Reshaping a minibinder against a DUF971 protein

The starting design is an 84-residue minibinder that lays its second strand alongside a strand of its target, a DUF971 domain-containing protein from Ilumatobacter sp. None of these binders has been made or tested, so structures and outcomes alike are predictions.

Starting design: QYFAFEFYFRADINRRELRRFFERFAEEYGFELIKERIRPRSRRNIYELVARRGELYVAVRRLGGGRYRVRILNSDYAHALFAD

Target: MTDPRGAVPQVVDIELDRASELRVSYDDGVVCTFPLLPLRLACPCATCRSRREADQLPYGGDSVTADGAELQGNWGISITWSDGHSTGIYPWTHLRSWWDSGLD

In silico complex, binder last:
Amino acid sequence: MTDPRGAVPQVVDIELDRASELRVSYDDGVVCTFPLLPLRLACPCATCRSRREADQLPYGGDSVTADGAELQGNWGISITWSDGHSTGIYPWTHLRSWWDSGLD
Amino acid sequence: QYFAFEFYFRADINRRELRRFFERFAEEYGFELIKERIRPRSRRNIYELVARRGELYVAVRRLGGGRYRVRILNSDYAHALFAD
């Protein structure tokens, strides 16, 4: 049940499969699954945003795995990627909006 | 056919320290870390790491209050825990 004022659903479970996906469960019952390569390409750090804005890929490989994840306060998650990249913090609200838009 | 061992330990460590310890264990004994699970809204801040070597799985779960549970499982039991 969402707040009548439009509050963002809270994350209740996070599961990282280091070879395939990040799964995020929200308290409104929605479960979001993010394959790792699309997630890496969508990295929100300044460098990756600049590359996408310049029509360049943030990462050129055909696949990627995750070496780990860290919570950032109560609002997001960072992932250490197999290419060594670790500077992006994915807000739960950004991940949820992305999922709701069909991962486009 | 059946999980082999379960034991508990206490440590005053944070999640990052646990992961680094478990990563060193995995590297030393030939396991690959395959899963990491966090329930951040849980009162106990449930956190679990799983590593695999062939048909053996090792899982460490943070129980809260500085307590941890380690399970060493064969693939028959691990399949039941992770496949469904």

The strands pair through backbone hydrogen bonds from binder I34, E36 and I38 to target R18, L16 and I14, respectively. Binder K35, R37 and R39 form salt bridges along the same stretch, while the binder's first helix and the loop after the strand add contacts nearby. Each step makes one swap in the parent sequence, meaning the best design so far.

Q: Binder P40, in the loop after the pairing strand, rests against target I14. If we make P40Y, do we lose predicted affinity?

A: Yes, predicted affinity falls, and P40 stays. The variant has no reliable placement on the target. Proline restricts the backbone and may set the loop's course in a way that bulky tyrosine cannot.

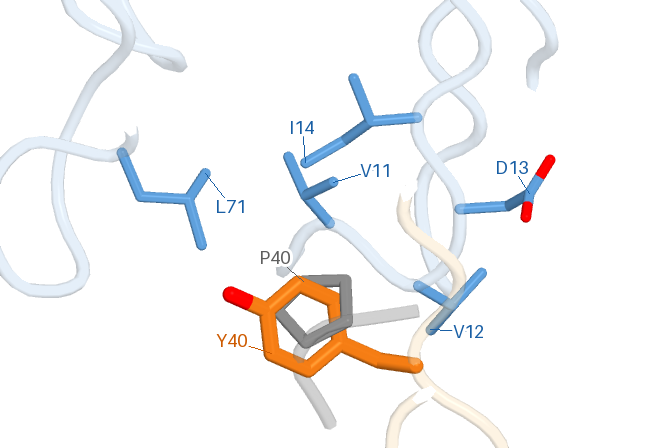
P40Y, with the old side chain in gray, the new one in orange, and target V11, V12, D13, I14 and L71 in blue. Only one of the repeated predictions is pictured each time, with dashes for its possible hydrogen bonds; the description keeps to bonds found in a majority of the models.

Q: Binder I38 pairs its backbone with target I14 and nestles against target I14 and L71. Where does the I38K variant land relative to the parent sequence?

A: Far below it in the predictions, so the swap is dropped. No convincing complex emerges, probably because lysine brings a charge to a hydrophobic patch.

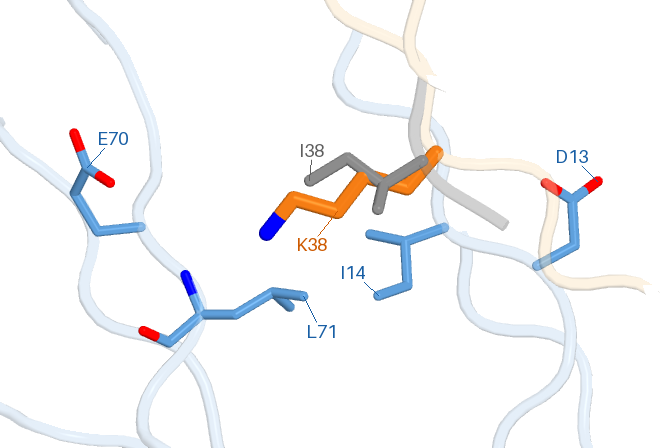
I38K laid onto the parent's pose, near target I14 and L71.

Q: Binder R19, on the first helix, forms a salt bridge with target E70 and a hydrogen bond to the backbone of target A69. Does R19Q impair predicted binding?

A: No, predicted binding is left about intact, though the parent sequence keeps R19. Glutamine gives up those bonds and only grazes target R18, while binder E36 gains contact with target L16. The arginine's bonds appear dispensable.

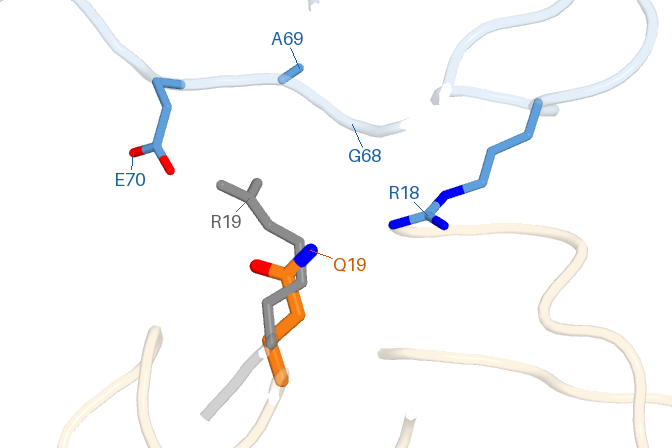
R19Q with target R18, G68, A69 and E70.

Q: Binder I34 meets target R18 backbone to backbone. Could I34D cost the binder some of its modelled grip?

A: Yes, the modelled grip loosens, and I34 stays. How the variant docks is uncertain. Aspartate has the same backbone groups but favors strands much less than isoleucine, so it may unsettle the pairing.

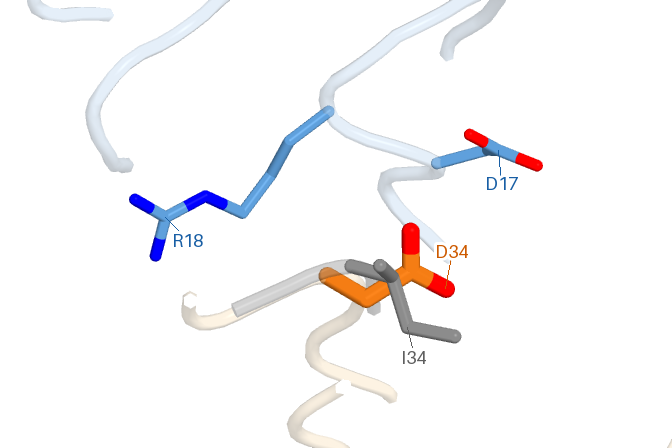
I34D beside target D17 and R18.

Q: If we make I34N, placing a neutral polar residue at that same backbone link to target R18, do we lose predicted affinity?

A: Yes, predicted affinity falls sharply, and the swap is discarded. Again there is no dependable bound structure. Since asparagine is uncharged, charge alone cannot explain both losses; the likelier cause is the removal of a hydrophobic, strand-favoring residue.

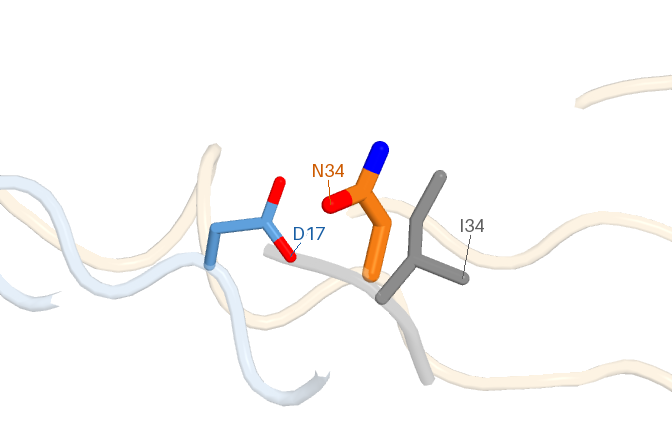
I34N laid onto the parent's pose, beside target D17.

Q: Binder L33, on the pairing strand, leans against target R18. Where does the L33I variant land relative to the parent sequence?

A: Above it in the predictions, and I33 is carried forward. Isoleucine touches the same target residue, so the contacts do not explain the gain. Its side chain branches next to the backbone, which may steady the strand.

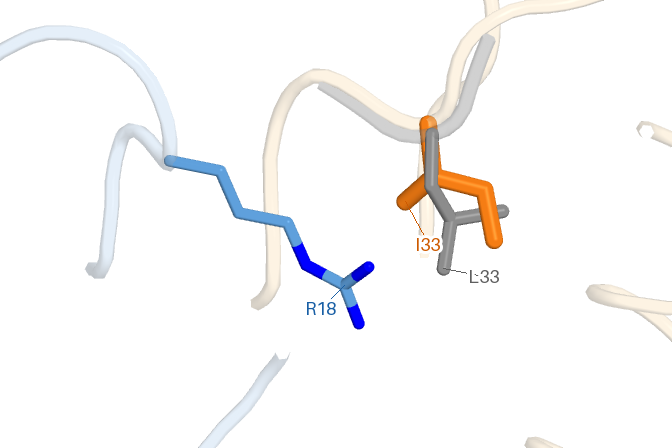
L33I next to target R18.

Q: Binder E36 pairs its backbone with target L16 and forms a salt bridge with target R18. Does E36D impair predicted binding?

A: No, it improves predicted binding, and D36 joins the parent sequence. Aspartate keeps both interactions and also settles against target L16, although binder R19 loses its hydrogen bond to target A69. The shorter side chain may hold the salt bridge with less freedom to move.

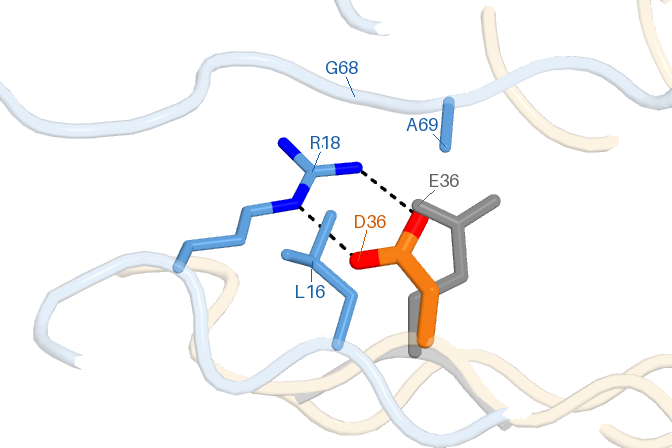
E36D among target L16, R18, G68 and A69.

Q: Binder I38 still lies against target I14 and L71. Could I38R cost the binder some of its modelled grip?

A: Yes, the modelled grip loosens greatly, and I38 stays. The variant cannot be placed with confidence. As with lysine, a long, charged side chain seems a poor match for these nonpolar neighbors.

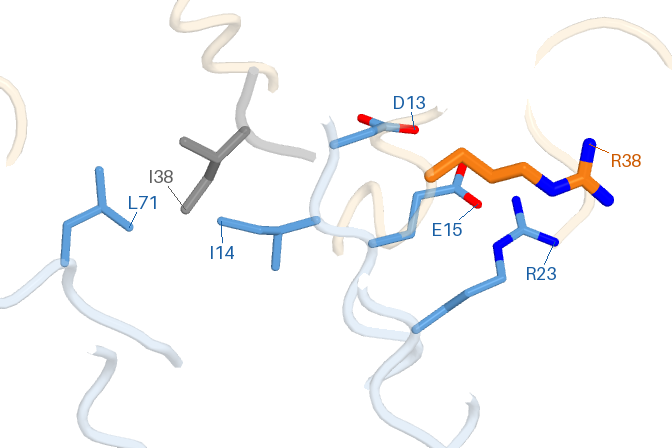
I38R laid onto the parent's pose, with target D13, I14, E15, R23 and L71.

Q: Binder D36 pairs with target L16, touches it, and forms a salt bridge with target R18. If we make D36Q, do we lose predicted affinity?

A: Yes, predicted affinity falls, so D36 remains. Glutamine keeps the target L16 contacts, lies against target R18, and hydrogen bonds to it and to the backbone of target A69. Binder R19 regains its own bond to A69 but sits close to the like charge of target R18, and binder P40 loses touch with target V11. The added hydrogen bonds apparently cannot replace a negative charge near these arginines.

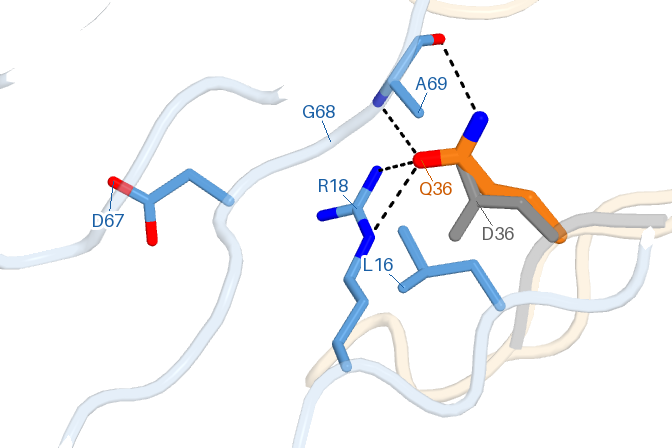
D36Q with target L16, R18, D67, G68 and A69.

Q: D36R reverses the charge of the binder's salt-bridge partner for target R18. Where does this variant land relative to the parent sequence?

A: Far below it in the predictions, and it is set aside. No trustworthy arrangement is found. Repulsion from target R18 would fit the trend here: acids do best, neutral glutamine is worse, and a positive charge is worst.

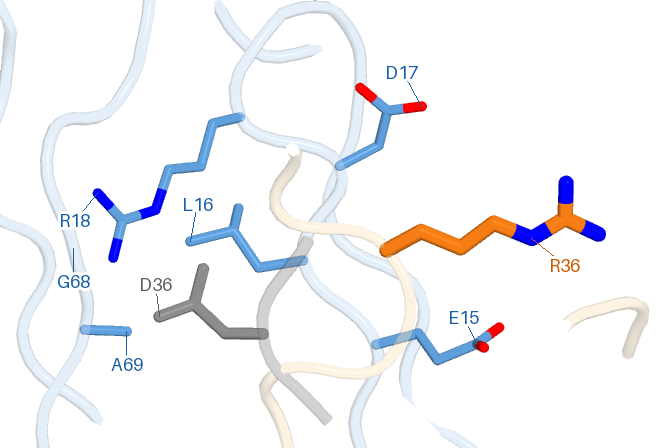
D36R laid onto the parent's pose, near target L16, R18 and A69.

Q: Binder R41, in the loop, hydrogen bonds to target Q10 and lies against target Q10 and V12. Does R41T impair predicted binding?

A: No, predicted binding is much the same, and the parent sequence is unchanged. Threonine only brushes target V11 and V12, which suggests that the arginine's contacts contribute little.

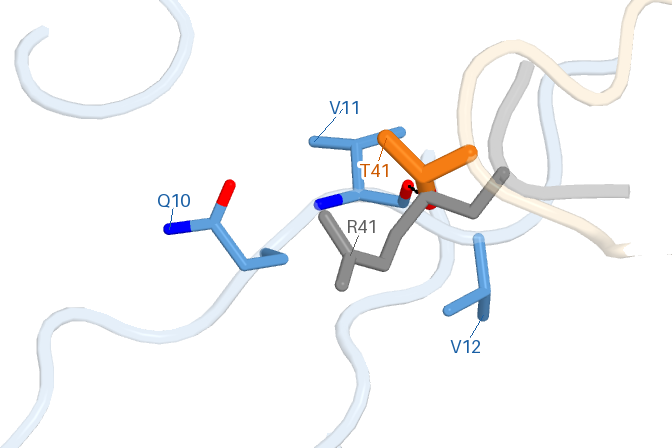
R41T beside target Q10, V11 and V12.

Q: I38Q puts an uncharged polar side chain where the binder meets target I14 and L71. Could it cost some of the modelled grip?

A: Yes, the modelled grip becomes far looser, and I38 is retained. Glutamine keeps the backbone bond to target I14 and the contact with L71, but loses the snug fit against I14. Together with lysine and arginine, this points to a need for hydrophobic packing as well as backbone pairing.

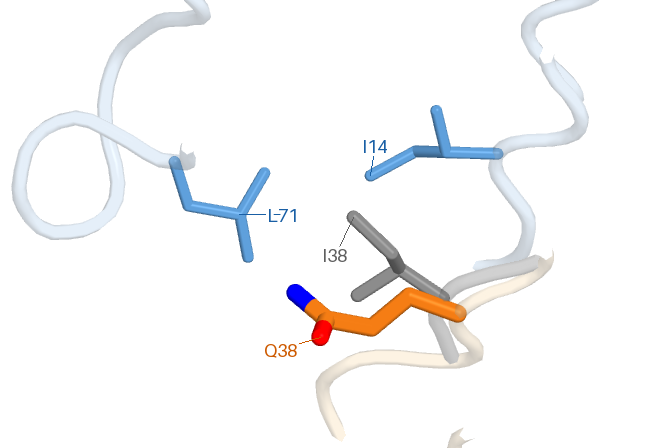
I38Q with target I14 and L71.

Q: Binder L18, in the first helix, has no lasting contact with the target. If we make L18M, do we lose predicted affinity?

A: No, we gain predicted affinity, and M18 enters the parent sequence. Methionine makes no lasting contact either, but binder R15 gains a salt bridge with target E70, and binder R41 trades its hydrogen bond to target Q10 for one to the backbone of V12. Binder R37 and R39 lose their packing against target E15 and D13, respectively. The benefit is probably indirect, perhaps a shift in how the helix sits.

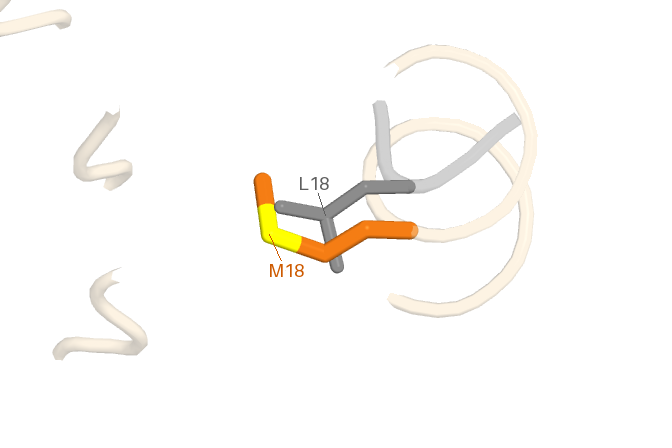
L18M, with no target residue close enough to draw.

Q: Binder Y29, further along that helix, also lacks a consistent target contact. Where does the Y29L variant land relative to the parent sequence?

A: Below it in the predictions, so Y29 stays. Leucine remains off the interface. Binder R37 engages target D13 and E15 more fully, but the bridge from binder R15 to target E70 disappears, as do binder P40's contacts with target V11 and V12. The tyrosine may support the fold that positions these residues.

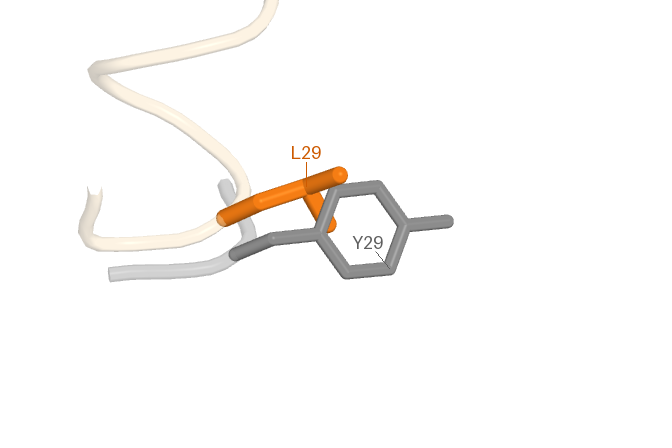
Y29L, with no target residue near enough to show.

Q: Binder R16, also on the helix, has no regular partner on the target. Does R16A impair predicted binding?

A: No, predicted binding is essentially intact, and the parent sequence keeps R16. Alanine finds no partner either, so this side chain seems to matter little.

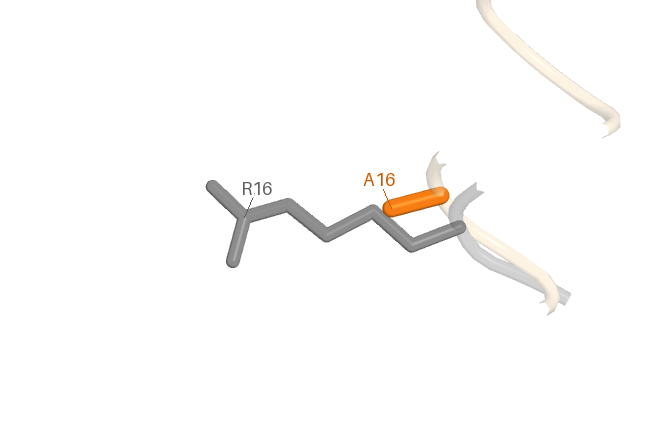
R16A, with no target residue in drawing range.

Q: Binder K35, on the pairing strand, lies along target E15 and forms a salt bridge with it. Could K35S cost the binder some of its modelled grip?

A: Yes, the modelled grip loosens, and K35 is kept. Serine loses target E15 and only skims L16 and R18. It probably lacks both the reach and the charge to engage the glutamate.

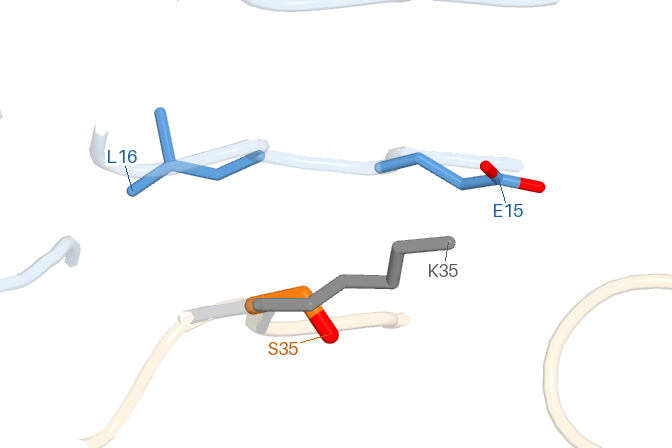
K35S beside target E15 and L16.

Q: Binder R41 now hydrogen bonds to the backbone of target V12. If we make R41H, do we lose predicted affinity?

A: No, predicted affinity is roughly kept, though the swap is not carried forward. Histidine makes no persistent target contact. As with threonine, the result suggests that the interface depends little on this side chain.

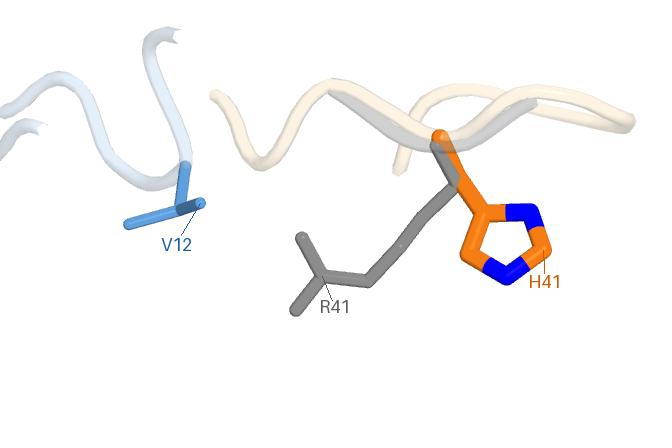
R41H near target V12.

The best design overall combines L33I, E36D and L18M. It is predicted to be far better than the starting design, and its interface is modelled with confidence.

Final design: QYFAFEFYFRADINRREMRRFFERFAEEYGFEIIKDRIRPRSRRNIYELVARRGELYVAVRRLGGGRYRVRILNSDYAHALFAD

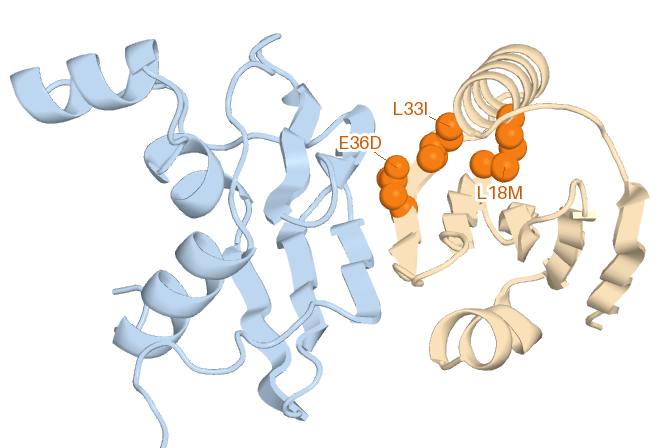
The whole final complex, with the target in pale blue, the binder in pale orange, and the side chains changed by L18M, L33I and E36D as orange spheres.

Against this target, the predictions favor a binder strand whose positions 34, 36 and 38 pair with the backbone of target R18, L16 and I14. Isoleucine is preferred at binder 33 and 34, probably for strand shape, and at 38, where it covers target I14 and L71. Charges along the strand do best when they complement the target: a short acid at binder 36 for target R18, and lysine at binder 35 for target E15. Binder R37 and R39 likewise meet target D13, though no swap tests them.

Beyond the strand, the predictions favor proline at binder 40, against target V11, V12 and I14, and methionine at binder 18 and tyrosine at 29, which seem to act indirectly. Binder positions 16, 19 and 41 tolerate the swaps tried. The changes to avoid are polar or charged side chains at binder 34 and 38, loss or reversal of the negative charge at 36, a short neutral residue at 35, and a bulky aromatic at 40.